Designing an antibody Fv against a Streptomycetaceae carrier domain

The surface our binder covers runs from the target's N-terminal loop across several helices and a short connecting loop, mixing hydrophobic side chains with charges and exposed backbone. The target is a carrier domain-containing protein from Streptomycetaceae, possibly just one domain of it, and the binder is an antibody Fv. Every structure and outcome here is a computed prediction, with no laboratory measurement behind it.

Target: MPVTAYPGLVAFIADKAEIPIEEVDPERTLEDLSLDSLTLIEIALYIQRAYGIEVPEGDLVLGQKLSEWAAYLDERSGR

Starting binder: VH: EVKLVESGGGLVKPGGSLKLSCTASGIIIEDDEMSWVRQIPEKRLEWVASIDFESLILYPDSVKGRFTISRDNVRNILYLQMSSLRSEDTALYYCARDFPFVYWGQGTLVTVSS VL: DIVMTQAAFSNPVTLGTSASISCRSTKSVIDNFGYEHLYWYLQKPGQSPQLLIYQASNRASGVPDRFSSSGSGTDFTLRISRVEAEDVGVYYCAQGLYMKFTFGGGTKLEIK

This is the structural model for those sequences.
């Protein structure tokens, strides 16, 4: 099935940040959640494994809003 | 072809324990989002547990602390360990793959009765 | 918990005509990213449930285009055009907001 939302990714981020899933705010960044470059790599690997989307180095960074991560994925999932 | 086959259901007394198994072919459980969903006879469906490929585990409050989802990645088997069983846990228990539950097994019946 | 409500029976329909099945949630099923976590399942007699619609408007693989879903937020309708005998069964709506799933009670589709 085509990918149309990312609830598993959001749950993964919430687990890493040790917050409830519903508190993962699209206007915040990984930095705002106190997550680091290792976690960025883990998220990129999650995305490839879950959605088959390659995330080249530098395409997504710690300082981007989570809404921008979602938009990035929407473009590459054929939406 | 994805096939999911549940087993381990049966009759158990209240307060008892039971372990359900789901054998899978056509997929690798370790790589997937797997769930247990139950259907109370002639009533609605109820989600009871999920585990994803990062081993993130989720339960609804109704079973939290009593049920444990796990998997054996070598044998490609999903488990549901149920304890402190109650009459309201009587249901047909399905193994399902993906969110939002795309592939379903046939179910295994658990009856909790005195 | 978000409660999903459906009538237990649809109005009986004549083969080849349209049917509508309603579902209501106690809270919006739209997440804070704007994605809508509404799902529809069909359980044919003697079978396991099968996914029809995911994330409000997307048909699952192999589902004919005569199945569609409309509505948003808290009120949803599954529409089945040109009902066939094989469409008999119980239709469930479900929500999956924040990975916490709840199902409606099911609506049985009846043919005249």
């Amino acid at each position: 099935m085509p990918v149309t939302a990312y609830p598993g990714l959001v749950a993964f981020i919430a687990d890493k940040a040790e917050i409830p899933i519903e508190e993962v705010d699209p206007e915040r960044t990984l930095e705002d959640l106190s997550l680091d470059s290792l976690t960025l790599i883990e998220i990129a690997l999650y995305i490839q494994r879950a959605y088959g989307i390659e995330v080249p180095e530098g395409d997504l960074v710690l300082g981007q809003k989570l809404s921008e991560w979602a938009a990035y994925l929407d473009e590459r999932s054929g939406r | 072809e994805v096939k999911l086959v549940e087993s381990g259901g049966g009759l158990v007394k209240p307060g008892g324990s039971l372990k359900l198994s789901c054998t899978a072919s056509g997929i690798i459980i370790e790589d997937d989002e797997m769930s247990w969903v139950r259907q109370i006879p002639e009533k609605r469906l109820e989600w009871v547990a999920s585990i994803d490929f990062e081993s993130l585990i989720l339960y609804p409050d109704s079973v939290k602390g009593r049920f444990t989802i796990s998997r054996d990645n070598v044998r490609n088997i999903l488990y549901l360990q149920m304890s402190s069983l109650r009459s309201e846990d009587t249901a047909l228990y399905y193994c399902a793959r993906d969110f939002p539950f795309v592939y379903w097994g046939q179910g295994t019946l658990v009856t909790v009765s005195s | 918990d978000i409660v999903m409500t459906q009538a237990a029976f649809s109005n009986p329909v004549t083969l080849g005509t349209s049917a509508s099945i309603s579902c209501r949630s106690t809270k919006s099923v739209i997440d804070n990213f704007g994605y809508e976590h509404l799902y529809w399942y069909l359980q044919k007699p003697g079978q396991s449930p099968q996914l029809l619609i995911y994330q409000a408007s997307n048909r699952a693989s192999g589902v004919p285009d005569r199945f569609s879903s409309s509505g948003s937020g808290t009120d949803f309708t599954l529409r089945i055009s040109r009902v066939e005998a094989e469409d008999v069964g119980v239709y469930y709506c479900a929500q999956g907001l924040y990975m916490k799933f709840t199902f409606g009670g099911g609506t049985k589709l009846e043919i005249k």

HC and LC mark the binder's heavy and light chains, each numbered sequentially, and residues without a chain label belong to the target. At the start, the HC sits over Phe12, Tyr46 and Arg49, while the LC covers the N-terminus and the stretch from Ile21 to Pro26. We compare each variant with the parent, the best design so far.

1. LC Tyr35→Trp with LC Met99→Leu is a probable improvement in binding. The old tyrosine lies against Thr4, Ala5 and Tyr6 and hydrogen-bonds to Asp74. Tryptophan gives up Thr4 and Asp74 but reaches Pro7 and Val10, plausibly a good nonpolar bed for its broader ring. LC Leu99 keeps the methionine's contact with Pro7 and lets go of Ile21. We cannot divide the credit, and both mutations enter the parent.

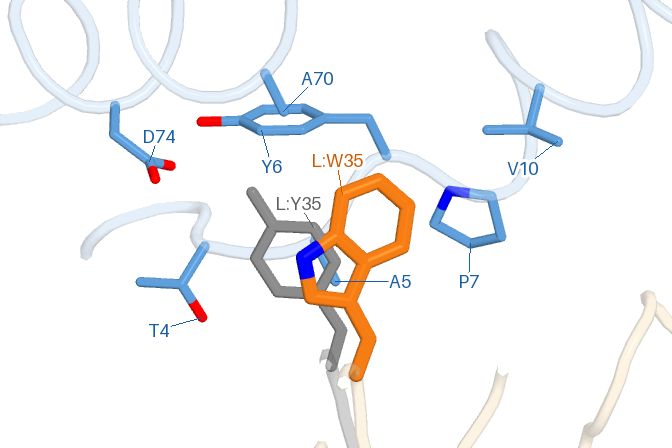
LC Tyr35→Trp near Ala5, Tyr6, Pro7, Val10 and Asp74, with the old side chain gray, the new one orange and target residues blue. In every panel, a dashed line is a polar contact in that particular model; a bond that most other predictions lack is treated as absent in the text.

2. Here is the call for HC Asp52→Tyr with LC Tyr54→Phe: predicted binding is down. The aspartate only grazes Tyr46, and its bulkier replacement finds no lasting contact. LC Phe54 rests on Pro2, where the tyrosine rested on Met1. HC Glu33 gains a hydrogen bond to Tyr46, but HC Glu30 loses its backbone bond to Arg49 and HC Glu54 leaves Phe12. That rearrangement may be the cost, and the parent stays.

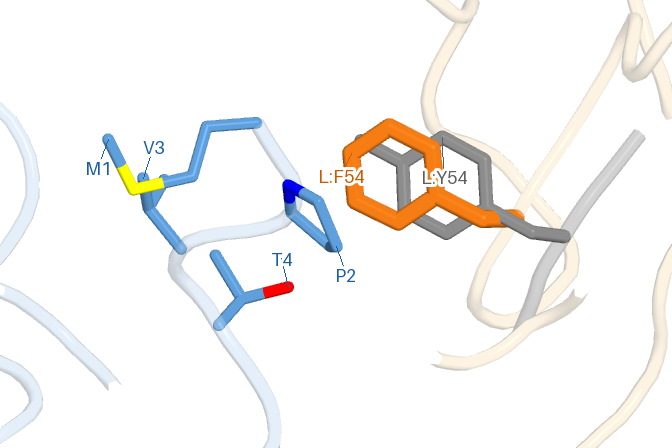
LC Tyr54→Phe beside Met1, Pro2 and Thr4.

3. The variant with HC Phe53→Trp and LC Phe33→Leu is thought to be far less able to bind. HC Trp53 still covers Tyr46, Arg49 and Ala50. LC Phe33 sits among Val10, Val24, Pro26 and Leu66, and leucine there trades Val24 for Ala70. The pose shifts, breaking the salt bridge from HC Glu54 to Arg49. Perhaps leucine fills that hydrophobic hollow differently, though either mutation could move the binder.

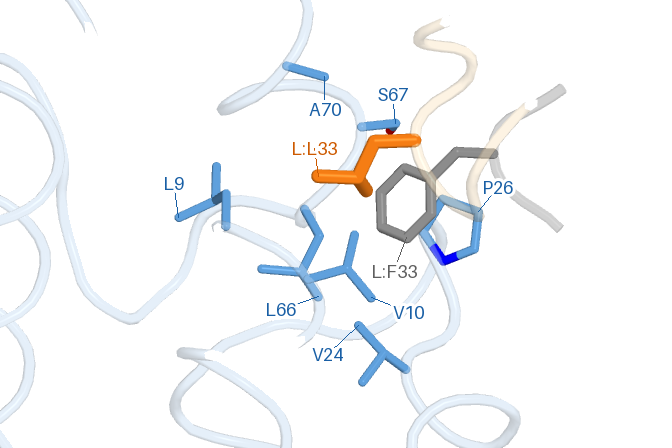
LC Phe33→Leu among Val10, Val24, Pro26, Leu66 and Ala70.

4. For LC Phe33→Ile with LC Ser61→Val, the computed result is a large loss relative to the parent. The model cannot place this variant with confidence, so we have no new contacts to read. LC Ser61 has no stable contact to lose, which turns suspicion toward the missing ring between Val10 and Pro26.

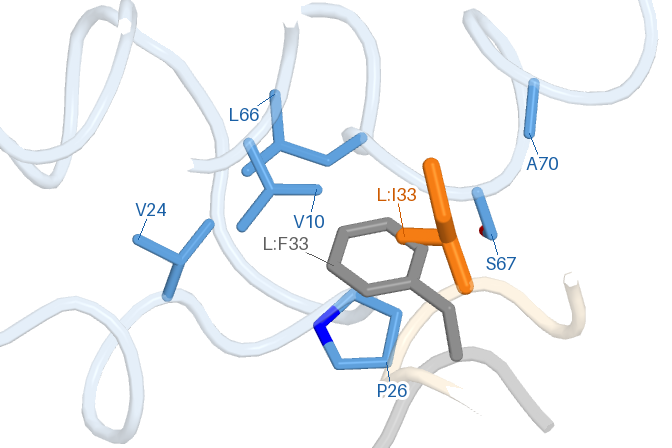
LC Phe33→Ile with Val10, Val24, Pro26 and Leu66.

5. With HC Glu33→Asn and LC Phe33→Leu, predicted affinity falls steeply. The glutamate only brushes Tyr46, while the asparagine meets Tyr6 in a shifted pose. The leucine leaves Val24 and Pro26 and picks up Leu9 and Ala70, and HC Glu30 loses its bond to Arg49. Seeing the binder move again with this leucine suggests that the phenylalanine helps fix its orientation.

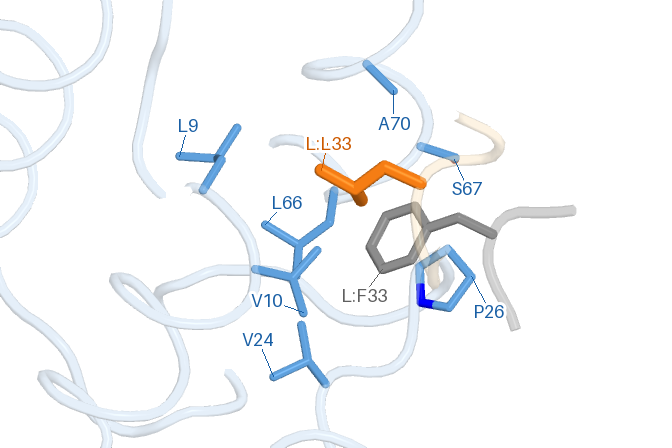
LC Phe33→Leu near Leu9, Val10, Val24, Pro26 and Leu66.

6. Introducing LC Asn32→Gln and LC Tyr98→His is expected to raise binding. The asparagine hydrogen-bonds to the backbone of Glu22 and Val24. Glutamine, one carbon longer, bonds to the backbone of Ile21 and Val24, lies against Glu22 and keeps the contact with Pro26. Histidine covers Ile21 and Glu22 just as tyrosine does. The longer amide may fit this exposed backbone better, but either mutation could be responsible. Both join the parent.

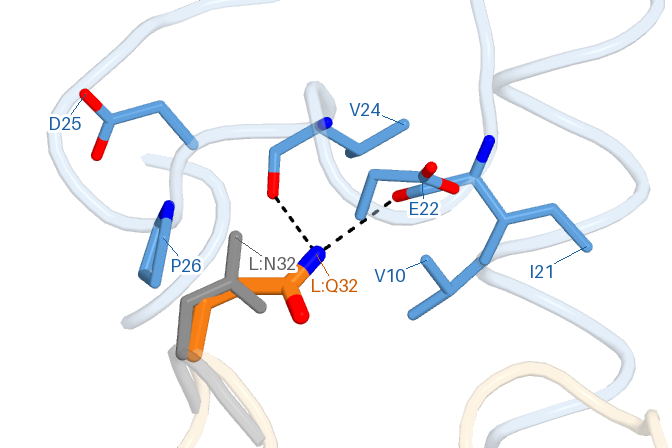
LC Asn32→Gln beside Ile21, Glu22, Val24 and Pro26.

7. LC Phe33→Tyr with LC Leu99→Trp is a probable impairment, and a severe one. No reliable pose emerges. Tyrosine keeps the ring but adds a hydroxyl, which may be unwelcome among Val10, Val24 and Leu66. Tryptophan also brings extra bulk to the position facing Pro7, so the cause is uncertain.

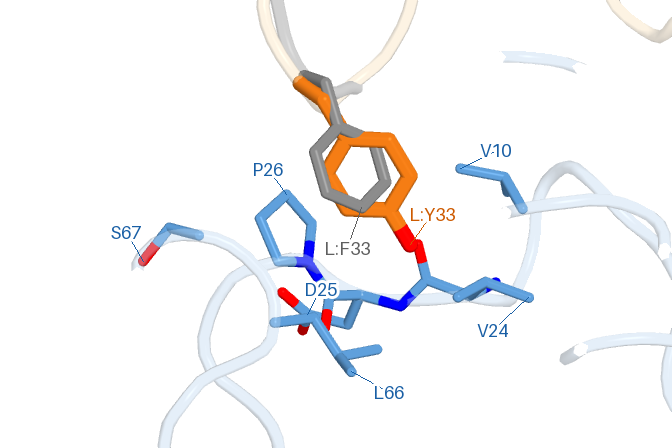
LC Phe33→Tyr, laid onto the parent's pose, with Val10, Val24, Pro26 and Leu66.

8. The call for LC Ala60→Gly with LC Ser61→Gln is that modelled binding stays flat. Both positions lie in the second LC binding loop and only skim Met1, before and after. Presumably they are too peripheral for side-chain size to matter, and we keep the parent.

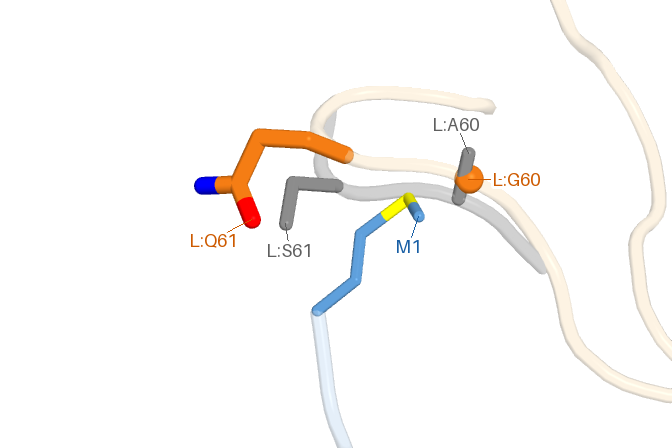
LC Ala60→Gly and LC Ser61→Gln near Met1.

9. HC Leu56→Tyr with LC Ser61→Thr is thought to leave the binder about as able to bind. The leucine lies across Ala11 and Asp15 on a helix, whereas tyrosine holds only Asp15. Threonine, like serine, hardly reaches Met1. The Ala11 contact appears dispensable, and neither mutation is kept.

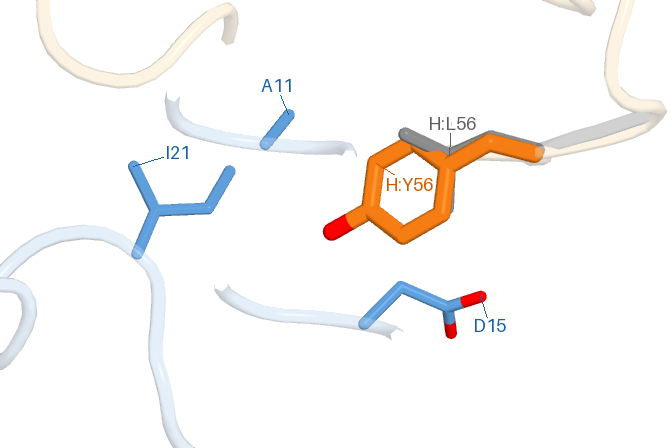
HC Leu56→Tyr beside Ala11 and Asp15.

10. For HC Phe53→Met with LC Tyr54→Asp, the prediction is parity with the parent. Methionine covers the same Tyr46, Arg49 and Ala50, so a flexible nonpolar chain can apparently stand in for the ring. Aspartate loses the tyrosine's hold on Met1 and its bond to the Pro2 backbone, and LC Leu51 also leaves Met1. The target's very tip seems to contribute little. The parent stands.

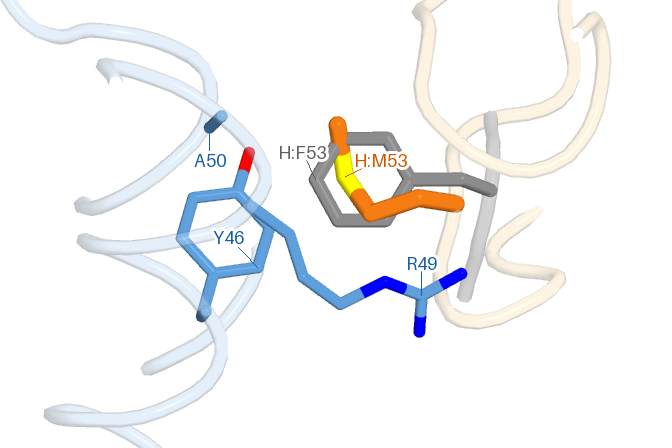
HC Phe53→Met against Tyr46, Arg49 and Ala50.

11. With HC Glu30→Arg and LC Leu99→Trp, computed affinity falls. Arginine preserves the backbone hydrogen bond to Arg49, and tryptophan extends from Pro7 onto Gly8 and Ala11. The contacts alone do not explain the loss. A positive charge near Arg49 may be unfavorable, or the larger ring may crowd the helix.

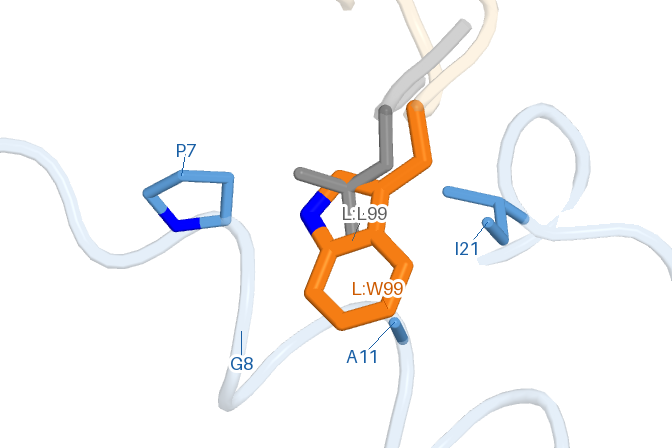
LC Leu99→Trp beside Pro7, Gly8 and Ala11.

12. Introducing LC Phe33→Val and LC Leu99→Phe is predicted to lower binding sharply, and leaves no trustworthy pose. Valine is probably too short to span the hollow from Val10 to Pro26. The new ring at the position facing Pro7 could contribute too, although variant 11 holds its pose with a larger one there.

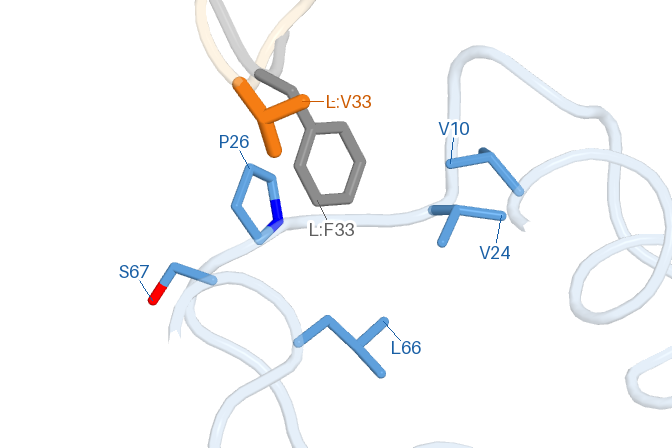
LC Phe33→Val, laid onto the parent's pose, with Val10, Val24, Pro26 and Leu66.

13. HC Glu54→Ser with LC Trp35→Tyr is a probable impairment. Serine still touches Phe12 and Tyr46 but cannot make the salt bridge to Arg49. The restored tyrosine regains Thr4 and its hydrogen bond to Asp74 while losing Val10, and LC Phe33 slips off Val24. This fits a preference for both the acid and the tryptophan, without separating them.

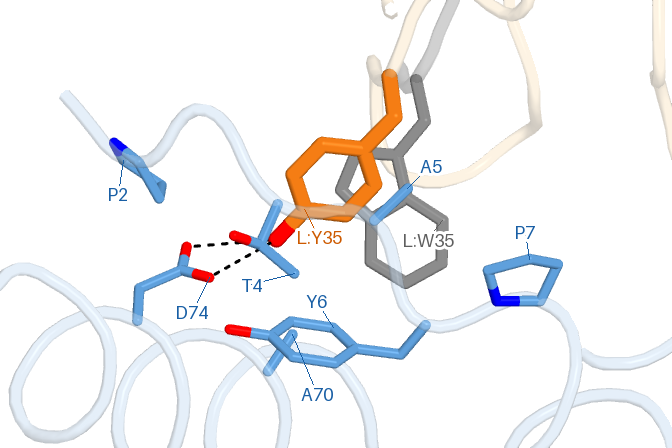
LC Trp35→Tyr near Thr4, Ala5, Tyr6 and Asp74.

14. For LC Phe33→Ile with LC His98→Met, the call is that predicted binding is far down. The pose is too uncertain to tell us whether methionine replaces histidine against Ile21 and Glu22. Isoleucine gives the same result as in variant 4 with a different partner, strengthening the inference that the hollow prefers a flat ring to a branched chain.

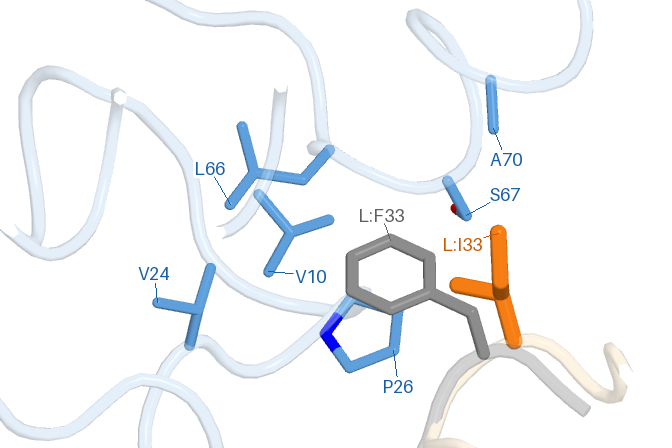
LC Phe33→Ile, laid onto the parent's pose, with Val10, Val24, Pro26 and Leu66.

15. HC Phe53→Asp with LC Trp35→Leu is thought to leave the binder much less able to bind. Aspartate makes no lasting contact with Tyr46, Arg49 or Ala50, despite the arginine's opposite charge. Leucine keeps Tyr6 but loses Ala5 and Val10. The pose shifts, and HC Asp52 moves against Tyr46. Both chains give up nonpolar surface, which likely accounts for the drop.

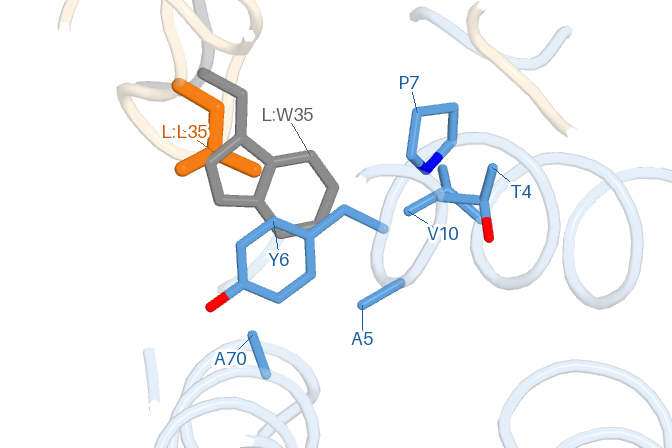
LC Trp35→Leu near Ala5, Tyr6 and Val10.

16. For LC Tyr54→Arg with LC Ser61→Phe, the modelled result is binding level with the parent. Arginine loses the bond to the Pro2 backbone and only grazes Met1, and phenylalanine comes no closer than serine does. As in variant 10, loosening the hold on the target's tip seems to cost little, and the parent is unchanged.

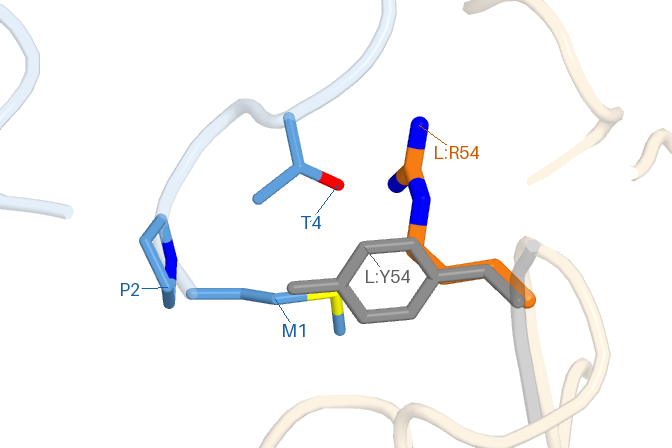
LC Tyr54→Arg beside Met1, Pro2 and Thr4.

Our best design is therefore variant 6, carrying LC Asn32→Gln, Tyr35→Trp, Tyr98→His and Met99→Leu with the HC unchanged. Its interface is modelled with confidence, and it is predicted to bind far better than the starting binder.

Final binder: VH: EVKLVESGGGLVKPGGSLKLSCTASGIIIEDDEMSWVRQIPEKRLEWVASIDFESLILYPDSVKGRFTISRDNVRNILYLQMSSLRSEDTALYYCARDFPFVYWGQGTLVTVSS VL: DIVMTQAAFSNPVTLGTSASISCRSTKSVIDQFGWEHLYWYLQKPGQSPQLLIYQASNRASGVPDRFSSSGSGTDFTLRISRVEAEDVGVYYCAQGLHLKFTFGGGTKLEIK

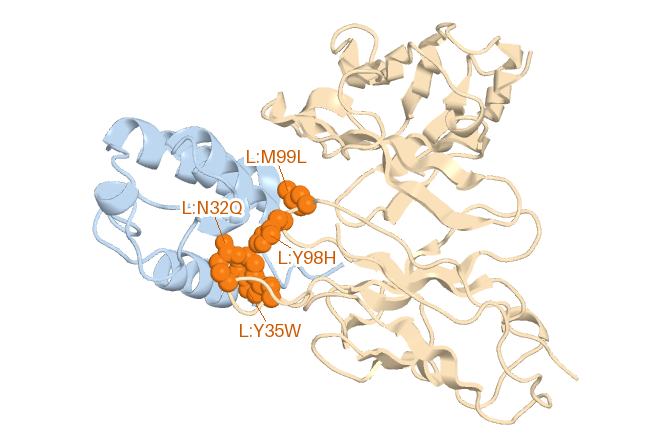
The whole final complex, with the target pale blue, the binder pale orange and the side chains that differ from the start as orange spheres.

So what does this target want? Since mutations always come in pairs, we are reading patterns. Above all, the predictions favor LC Phe33 in the hollow formed by Val10, Val24, Pro26 and Leu66: every variant with leucine, isoleucine, valine or tyrosine there fares far worse. Around it they favor the broad ring of LC Trp35 over Ala5, Tyr6 and Val10, the amide of LC Gln32 against exposed backbone, LC His98 beside Ile21 and Glu22, and the modestly sized LC Leu99 on Pro7.

On the HC side, they favor a nonpolar phenylalanine or methionine at HC 53 over Tyr46 and Ala50, with the acids HC Asp31 and HC Glu54 paired to Arg49. They caution against an acid at HC 53, a positive charge at HC 30 and bulky rings at HC 52 or LC 99. HC 56 and the LC positions 54, 60 and 61 near Met1 appear tolerant, but show no predicted gain from the changes tried.